Target, a helix-turn-helix transcriptional regulator from Streptomyces: MGTLTESERKLIRLVVDGLTNRAITDRLYASVHTVNTHMKHIFTKLDINTRVELTRLAIERGAVANGVD

Starting binder, an antibody Fv: VH: QVQLVQSGGEVKKPGASVKVSCKASGYTFIVLVTSWVRQAPGQGLEWMGWISDILDETKYAQKVQGRVSMTIDTHTSTANMELRSLRSDDTAVYYCAKSIYPPRKKNDPQGTIVWGQGTTVTVSS VL: DVVMTQSPLSLPVTLGQPASISCRSSQSLLDSDGDNRLSWFQQRPGQSPRRLIYKASNRVSGVPDRFSGSGSGTDFTLKISRVEAEDVGVYYCMQTLGLDHTFGGGTKVEIK

Predicted starting complex, target first:
Amino acid sequence: MGTLTESERKLIRLVVDGLTNRAITDRLYASVHTVNTHMKHIFTKLDINTRVELTRLAIERGAVANGVD
Amino acid sequence: QVQLVQSGGEVKKPGASVKVSCKASGYTFIVLVTSWVRQAPGQGLEWMGWISDILDETKYAQKVQGRVSMTIDTHTSTANMELRSLRSDDTAVYYCAKSIYPPRKKNDPQGTIVWGQGTTVTVSS
Amino acid sequence: DVVMTQSPLSLPVTLGQPASISCRSSQSLLDSDGDNRLSWFQQRPGQSPRRLIYKASNRVSGVPDRFSGSGSGTDFTLKISRVEAEDVGVYYCMQTLGLDHTFGGGTKVEIK
Repeated sequence: MGTLTESERKLIRLVVDGLTNRAITDRLYASVHTVNTHMKHIFTKLDINTRVELTRLAIERGAVANGVD
Repeated sequence: QVQLVQSGGEVKKPGASVKVSCKASGYTFIVLVTSWVRQAPGQGLEWMGWISDILDETKYAQKVQGRVSMTIDTHTSTANMELRSLRSDDTAVYYCAKSIYPPRKKNDPQGTIVWGQGTTVTVSS
Repeated sequence: DVVMTQSPLSLPVTLGQPASISCRSSQSLLDSDGDNRLSWFQQRPGQSPRRLIYKASNRVSGVPDRFSGSGSGTDFTLKISRVEAEDVGVYYCMQTLGLDHTFGGGTKVEIK
């Protein structure tokens, strides 16, 4: 998480807050394809495969807001 | 509350450029997309483009393509729109609108869009 | 380009009576998930616009329930069930299906 770009950290915060890729797309006026591409890049950069792994990593590092509702 | 404050009105001659700024202030939030919309006197809304630093994407309306530049300073939450080679039909009120994602708060409205107060740009010879 | 056409251009209404505004797009606004990428905005005299409806029929939080949106594909309607004085202004539809966004020409609602 320490080497992530600011843009990547913002997107990860939405994911950790529990927004689906579709819900993120709705807020960004972007295609679902565009969001999926960014998410794949983040997963590759962090060497993980799932949103659960991403959420756990984010909580362990304190990079985003605590807890999931 | 989130507030958007735009730079002051400007009077320009044809052929000049104008830069309009839009700064977000308030509690901690994420700006997802900044859109620019203009409105000529007595006319409707015209979309000019949007910029998102989350997606590293910018899209301009075809009518202003080649004359407009949009940037964001993420540290100051300030968006800038520059329109070059001004003509008299660029006279309008220029609005910024930001799609905001607030931090985890109890009353978090979905799809929040906040608008600036508008910046009047007058292009006259 | 997607062309957005609104009707009527001017809509004088009596207080307490319903109002209906039409928006037609030159191509379908359904996305691949079956959602219509159509929003409605209100601009009161002298004010910045605000969004009322997203995805054709979903009311933005804080918008009174007298506002409702309907329609699918190319034909959309914004209804105000009982017009109040504060509803005076110009209403715009906007498509966000593509990366280009397009406003309709606007419908001016005024009290007769």

Binder residues carry H: or L: for the heavy or light chain and are numbered sequentially along it. Unprefixed residues belong to the target.

The site is mostly helical. The heavy chain covers a hydrophobic stretch that includes Leu11, Leu14 and Leu28, bordered by Lys10, Asp17, Arg27 and His38. The light chain pairs with Arg22 and Asp26, and both chains reach Tyr29. All structures and outcomes here come from a prediction model, not from measurement.

## Variant 1: H:P102I

H:Pro102, in CDR-H3, has no steady contact with the target. The predicted effect of H:P102I on binding is favorable, and it becomes the baseline. The isoleucine makes no steady contact either, but H:Thr28 and H:Ile30 now pack against Val68 and H:Trp50 against Tyr29, while L:Arg51 loses its hydrogen bond to Tyr29. Removing the rigid proline may let the loops settle differently.

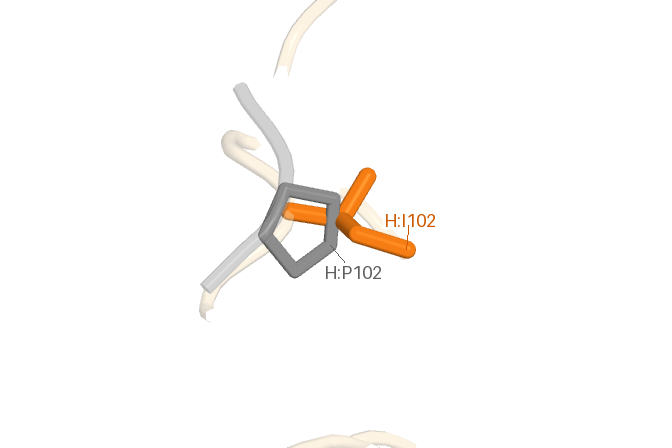
H:P102I, with no target residue near enough to draw; close-ups show old side chains in gray, new ones in orange and target residues in blue. Here and below, any dashes link polar atoms that lie close in one sampled model; the text counts only contacts that most of the models share.

## Variant 2: H:L55F/H:Q110Y/L:D33N

H:Leu55 in CDR-H2 packs against Leu28 and His38, H:Gln110 in CDR-H3 hydrogen-bonds to Asp26, and L:Asp33 in CDR-L1 forms a salt bridge with Arg22. In the model, these edits leave a much weaker binder. No reliable pose emerges, so contacts cannot show which edit is responsible.

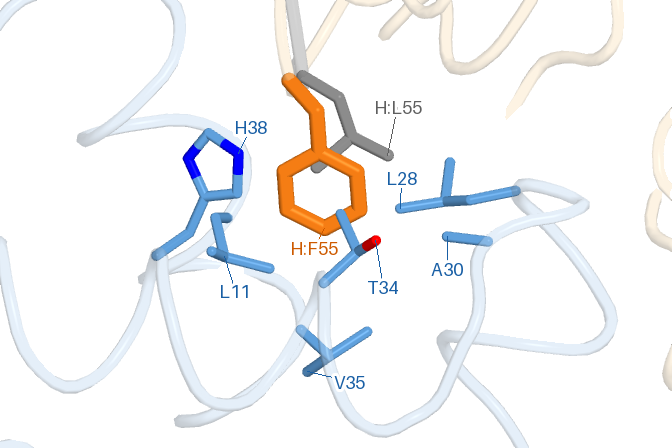
H:L55F with Leu11, Leu28, Ala30, Thr34, Val35 and His38.

## Variant 3: H:F29Y/H:L55G/L:D35S

H:Phe29 in CDR-H1 grazes Val68, H:Leu55 rests on Leu28 and His38, and L:Asp35 in CDR-L1 pairs with Arg22. The combination is expected to weaken binding. The tyrosine and serine make no steady contact, and the glycine only brushes Ser7 and His38. Lost packing, including on Val68 and Leu14, and the lost salt bridge probably outweigh new polar contacts elsewhere.

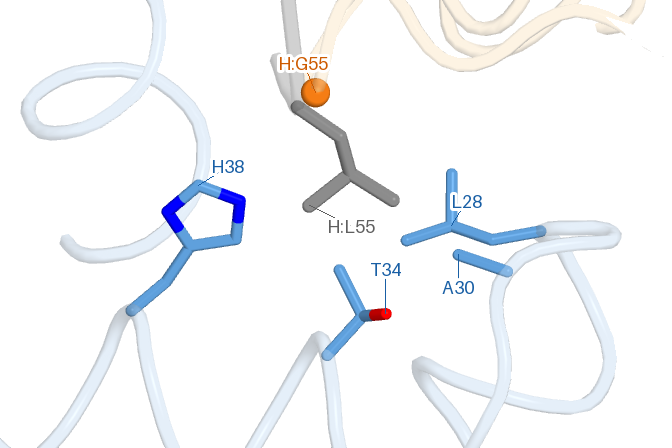
H:L55G with Leu28, Ala30, Thr34 and His38.

## Variant 4: L:D33N

L:Asp33 both packs against Arg22 and forms a salt bridge with it. For L:D33N, the predicted outcome is a loss of affinity. Asparagine keeps the packing but not the salt bridge, and L:Asp31 loses its own bridge to Arg22. Since the two side chains are similar in size, charge is the likely difference.

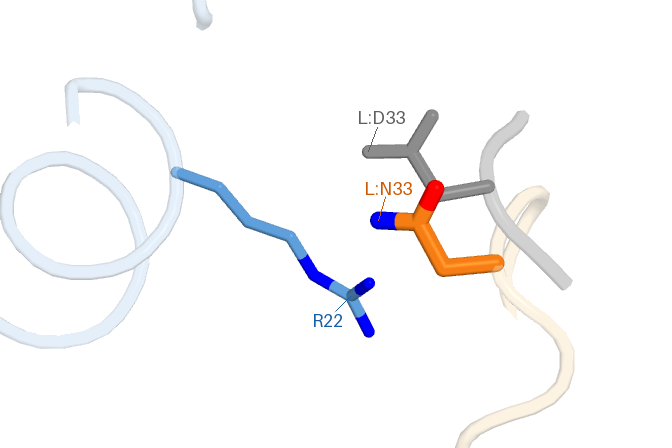
L:D33N beside Arg22.

## Variant 5: L:L99N

L:Leu99, in CDR-L3, lies just within reach of Tyr29. The L:L99N variant roughly keeps its predicted affinity, and the baseline stays. Asparagine touches Tyr29 just as lightly, and H:Trp50 stops packing on that ring. The position seems too peripheral for this change in polarity to matter.

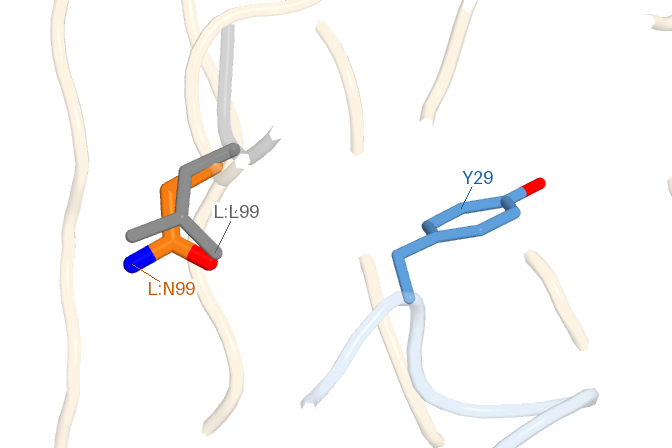
L:L99N beside Tyr29.

## Variant 6: H:F29D/H:D53A/H:L55S

H:Phe29 grazes Val68, and H:Leu55 packs on Leu28 and His38. H:Asp53, in CDR-H2, has a salt bridge to Lys10 and a backbone hydrogen bond to Ser7. The modelled effect on binding is strongly detrimental, with no dependable pose. Removing a charge pair and a hydrophobic contact from one loop may be too much.

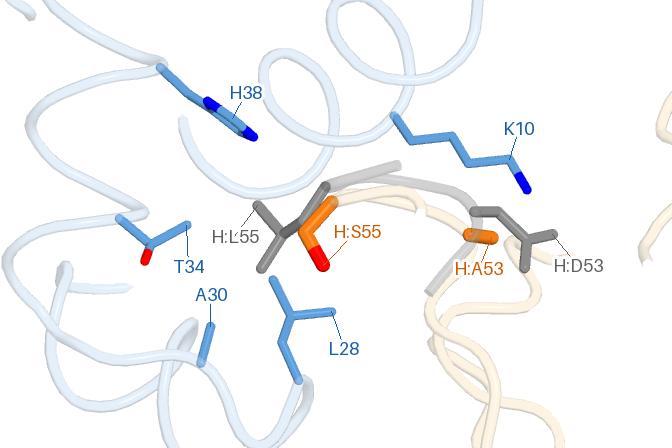
H:L55S and H:D53A with Lys10, Leu28, Ala30, Thr34 and His38.

## Variant 7: H:Y101E

H:Tyr101, in CDR-H3, lies against Leu14, Asp17 and Leu19 and hydrogen-bonds to Asp17. H:Y101E leaves a weaker binder in the prediction. Glutamate still reaches both leucines and gains a salt bridge to Arg27, but it replaces the hydrogen bond with a negative charge beside Asp17. That repulsion, in partly hydrophobic surroundings, likely costs more than the bridge returns.

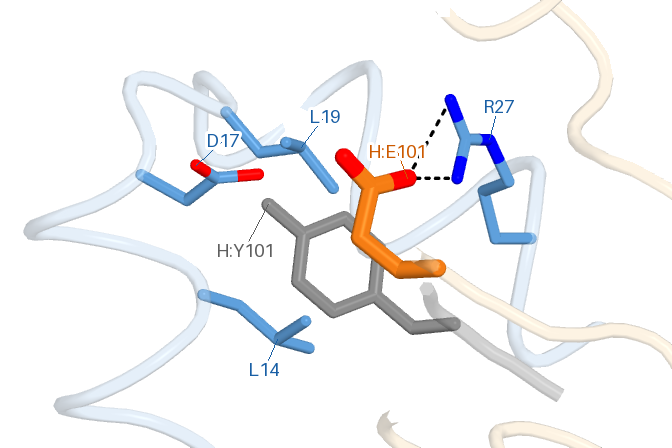
H:Y101E with Leu14, Asp17, Leu19 and Arg27.

## Variant 8: H:S52Y/H:L55I/H:D108Y

H:Ser52 in CDR-H2 skims Leu28, H:Leu55 packs on Leu28 and His38, and H:Asp108 in CDR-H3 has a backbone hydrogen bond to Arg27. These edits are expected to weaken binding sharply. The model cannot place the binder with confidence. Crowding by the tyrosines is possible, though no contacts are available to confirm it.

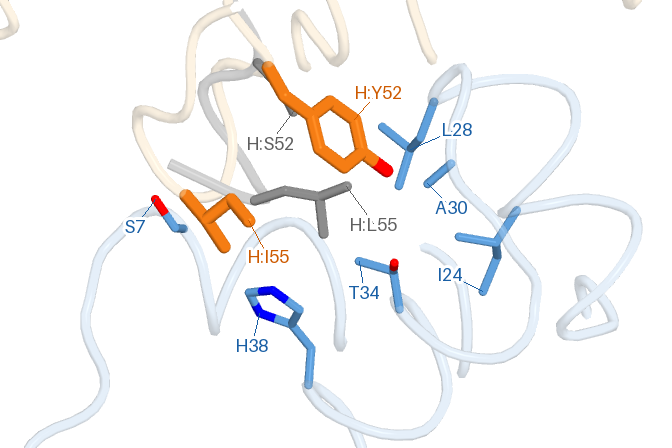
H:L55I and H:S52Y laid onto the baseline's pose, with Ser7, Ile24, Leu28, Ala30, Thr34 and His38.

## Variant 9: H:S52T/H:D53W/H:L55T

All of these edits fall in CDR-H2, where H:Ser52 skims Leu28, H:Asp53 holds Ser7 and Lys10, and H:Leu55 meets Leu28 and His38. The predicted outcome is a large loss of affinity, and the pose is unresolved. Tryptophan cannot supply the charge that pairs with Lys10, and threonine offers less hydrophobic surface than leucine, so either could contribute.

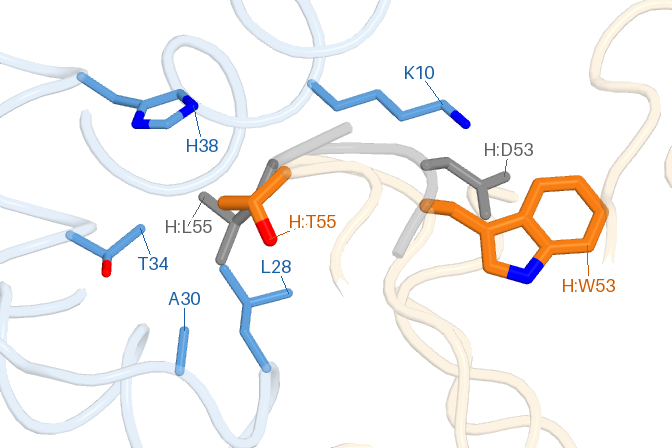
H:L55T and H:D53W with Lys10, Leu28, Ala30, Thr34 and His38.

## Variant 10: H:Q110Y/L:D31W/L:R37E

H:Gln110 hydrogen-bonds to Asp26. In CDR-L1, L:Asp31 pairs with Arg22, and L:Arg37 pairs with Asp26 while sitting near the like-charged Arg22. The variant loses affinity in the model. The tyrosine packs on Asp26, but the tryptophan and glutamate make no steady contact, and packing on Val68 disappears. The missing salt bridges are the likeliest cause.

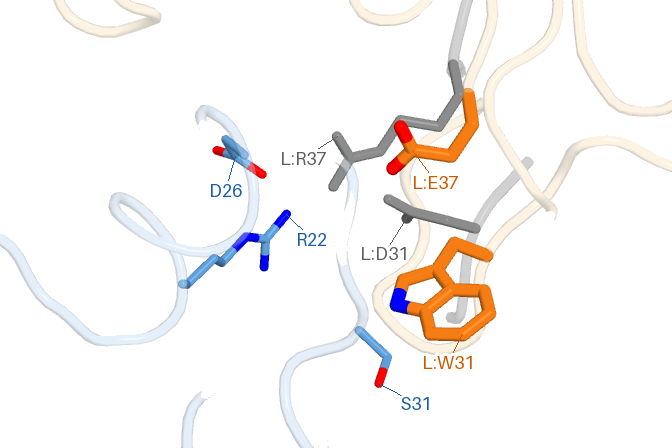
L:R37E and L:D31W with Arg22, Asp26 and Ser31.

## Variant 11: H:I30T/H:G111K/L:D35I

H:Ile30 in CDR-H1 packs against Lys10, Arg13 and Val68, H:Gly111 in CDR-H3 brushes Arg27, and L:Asp35 pairs with Arg22. The computed effect on binding is severely detrimental, and no trustworthy pose forms. Reduced packing, a lysine near Arg27 and the removal of an acid near Arg22 are all plausible causes.

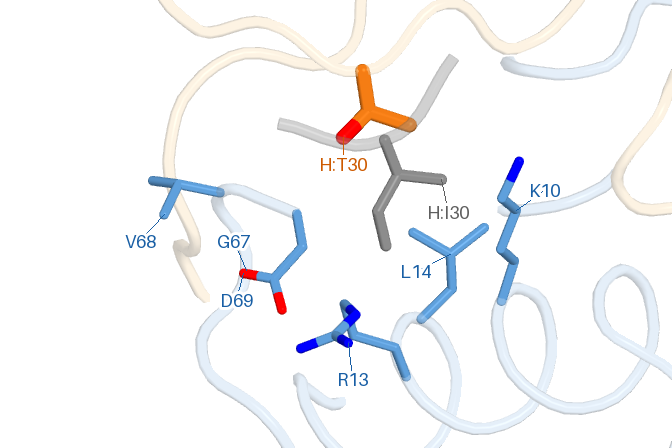
H:I30T with Lys10, Arg13, Leu14, Gly67, Val68 and Asp69.

## Variant 12: H:L55F/H:E57Q/H:Q110Y

H:Leu55 packs on Leu28 and His38, H:Glu57 in CDR-H2 just reaches Thr34, and H:Gln110 hydrogen-bonds to Asp26. These edits leave a much stronger predicted binder, which becomes the baseline.

H:Phe55 keeps the leucine's contacts and adds Leu11, Ile24, Ala30, Thr34 and Val35, suggesting that the ring fills a largely hydrophobic pocket. H:Tyr110 retains the hydrogen bond to Asp26 and packs on Arg27, which gains a salt bridge from H:Asp108. H:Gln57 only brushes Tyr29, Ala30 and Thr34. No single edit can take the credit, especially as H:L55F and H:Q110Y also appear in variant 2.

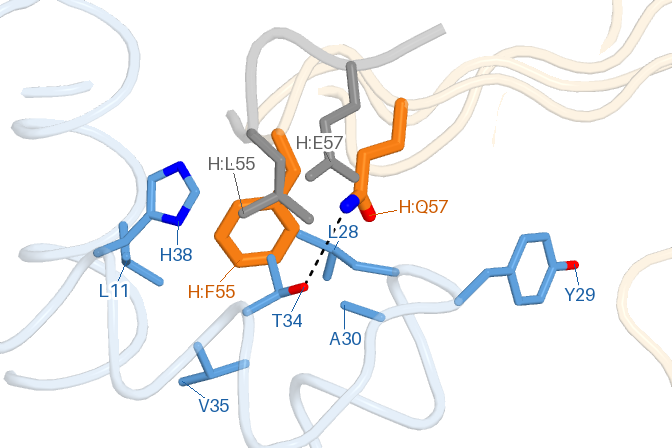
H:L55F and H:E57Q with Leu11, Leu28, Tyr29, Ala30, Thr34, Val35 and His38.

## Variant 13: H:S52E/L:R37Y/L:L99N

H:Ser52 skims Leu28, L:Arg37 pairs with Asp26, and L:Leu99 grazes Tyr29. The set is expected to weaken binding greatly, and it yields no reliable pose. L:L99N was about neutral on the previous baseline, so suspicion falls on the acid near Leu28 or the removal of a partner for Asp26.

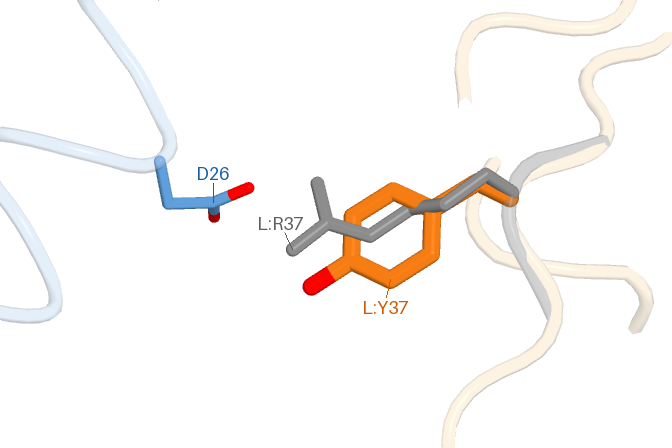
L:R37Y laid onto the baseline's pose, beside Asp26.

## Variant 14: L:D33N

In the current baseline, L:Asp33 still packs and pairs with Arg22. The predicted outcome of L:D33N is a loss of affinity. Asparagine again keeps only the packing, and H:Phe29 and H:Val31 lose contact with Asp69. The repeat supports a need for negative charge here.

This sequence differs from variant 2 only by H:E57Q, yet it has a defined pose. The glutamine may therefore matter more than its light contacts suggest.

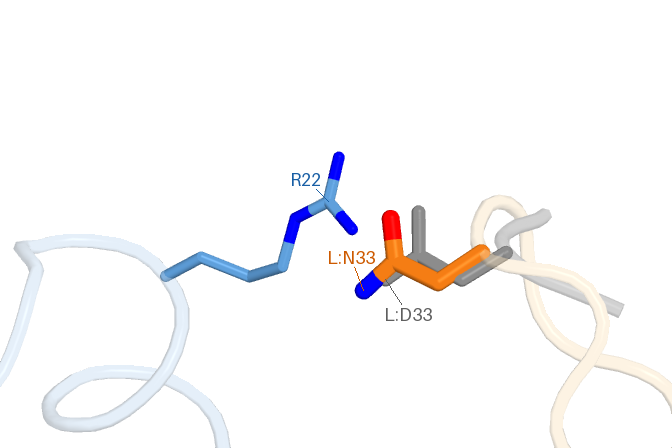
L:D33N next to Arg22.

## Variant 15: H:R104G

H:Arg104, in CDR-H3, has a backbone hydrogen bond to Asp17 and sits near the like-charged Arg13. The H:R104G variant loses predicted affinity. Glycine makes no steady contact, and the loop rearranges: the H:Asp108 salt bridge to Arg27 and the H:Tyr110 hydrogen bond to Asp26 disappear, while backbone bonds to Arg27 shift. Added flexibility probably costs more than relieving the repulsion gains.

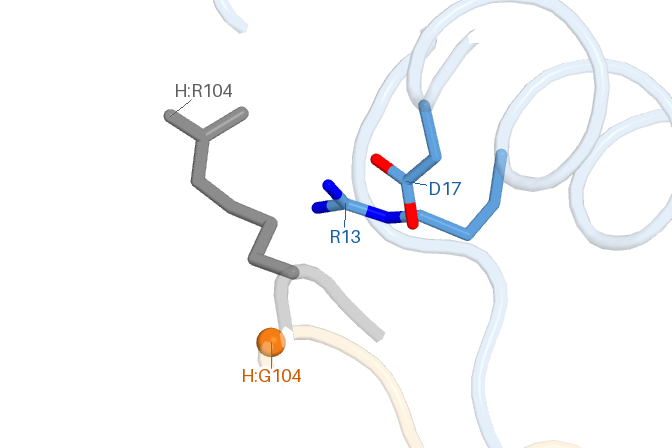
H:R104G with Arg13 and Asp17.

## Variant 16: H:S52E/H:R104G/L:D33N

H:Ser52 skims Leu28, H:Arg104 bonds to Asp17 through the backbone, and L:Asp33 pairs with Arg22. The predicted effect on binding is strongly detrimental. The glutamate packs on Leu28 and Tyr29 and hydrogen-bonds to the backbone of Tyr29 and Ala30, and the glycine keeps the bond to Asp17. However, the salt bridges from L:Asp33 and H:Asp108 are gone. H:R104G and L:D33N are each unfavorable alone, so the glutamate's share is unclear.

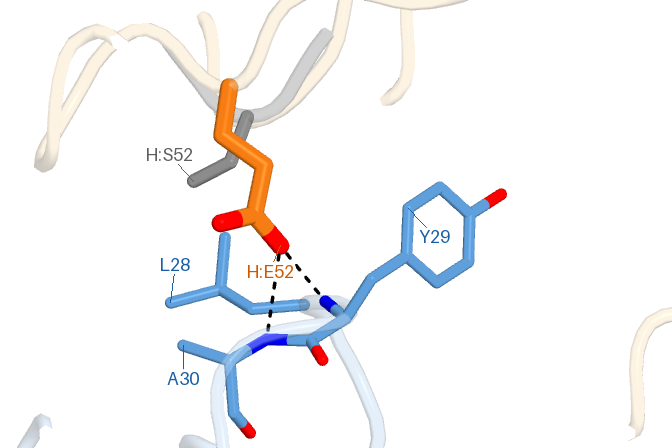
H:S52E with Leu28, Tyr29 and Ala30.

## Variant 17: H:S52E/H:S99L/H:I113L

H:Ser52 skims Leu28. In CDR-H3, H:Ser99 lightly touches Arg27 and H:Ile113 has no steady contact. The edits leave a far weaker binder in the model, without a settled pose. The original contacts are too slight to explain this, though larger side chains may not fit where the serines sit.

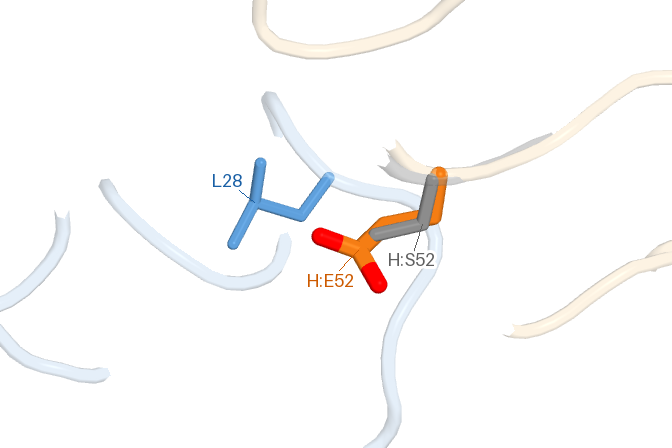
H:S52E beside Leu28.

## Variant 18: H:S52E/H:S99L/L:R37Y

H:Ser52 and H:Ser99 brush Leu28 and Arg27 respectively, and L:Arg37 pairs with Asp26. These edits are expected to weaken binding substantially, and no credible pose results. Every variant containing H:S52E fares much worse than the baseline, which suggests the acid is poorly tolerated, although it never appears alone.

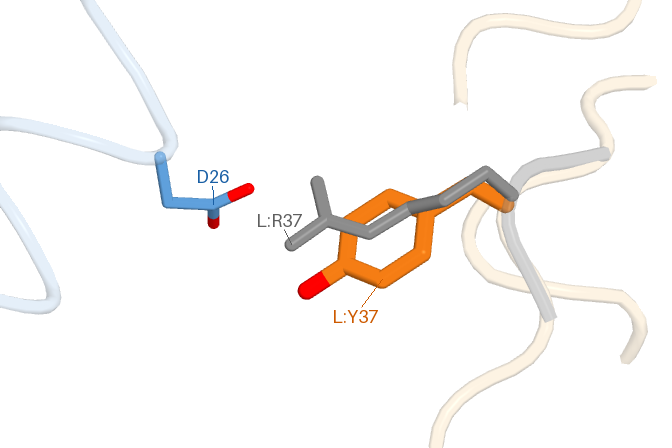
L:R37Y placed on the baseline's pose, next to Asp26.

## What the target wants

The best design is variant 12, which carries H:L55F/H:E57Q/H:Q110Y on top of H:P102I. It is predicted to bind far better than the start, with moderate confidence in the modelled interface.

Final binder: VH: QVQLVQSGGEVKKPGASVKVSCKASGYTFIVLVTSWVRQAPGQGLEWMGWISDIFDQTKYAQKVQGRVSMTIDTHTSTANMELRSLRSDDTAVYYCAKSIYIPRKKNDPYGTIVWGQGTTVTVSS VL: DVVMTQSPLSLPVTLGQPASISCRSSQSLLDSDGDNRLSWFQQRPGQSPRRLIYKASNRVSGVPDRFSGSGSGTDFTLKISRVEAEDVGVYYCMQTLGLDHTFGGGTKVEIK

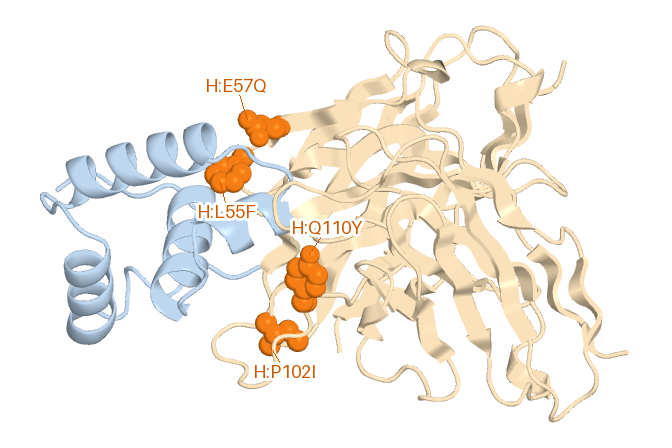
The final complex, with the target in pale blue, the binder in pale orange and side chains that differ from the start as orange spheres.

The predictions favor hydrophobic coverage of the surface around Leu28. H:Phe55 reaches the pocket lined by Leu11, Ile24, Val35 and His38, with H:Ile30, H:Leu32, H:Val33 and H:Ile54 packing alongside. Tyrosines suit the spots that combine packing with a hydrogen bond to an acid: H:Tyr101 at Leu14, Leu19 and Asp17, and H:Tyr110 at Arg27 and Asp26. The favored design also has isoleucine at H:102 and neutral glutamine at H:57, though neither makes firm contact.

Around this core, the predictions favor matched charges: L:Asp33 for Arg22, L:Arg37 and L:Lys55 for Asp26, and H:Asp108 for Arg27. Single edits argue against neutralizing L:Asp33, placing an acid at H:101 or putting glycine at H:104. Less certainly, because the evidence comes only from combined edits, the predictions disfavor enlarging H:Ser52 or H:Ser99, replacing H:Asp53 or L:Arg37, and putting a small or polar side chain at H:55.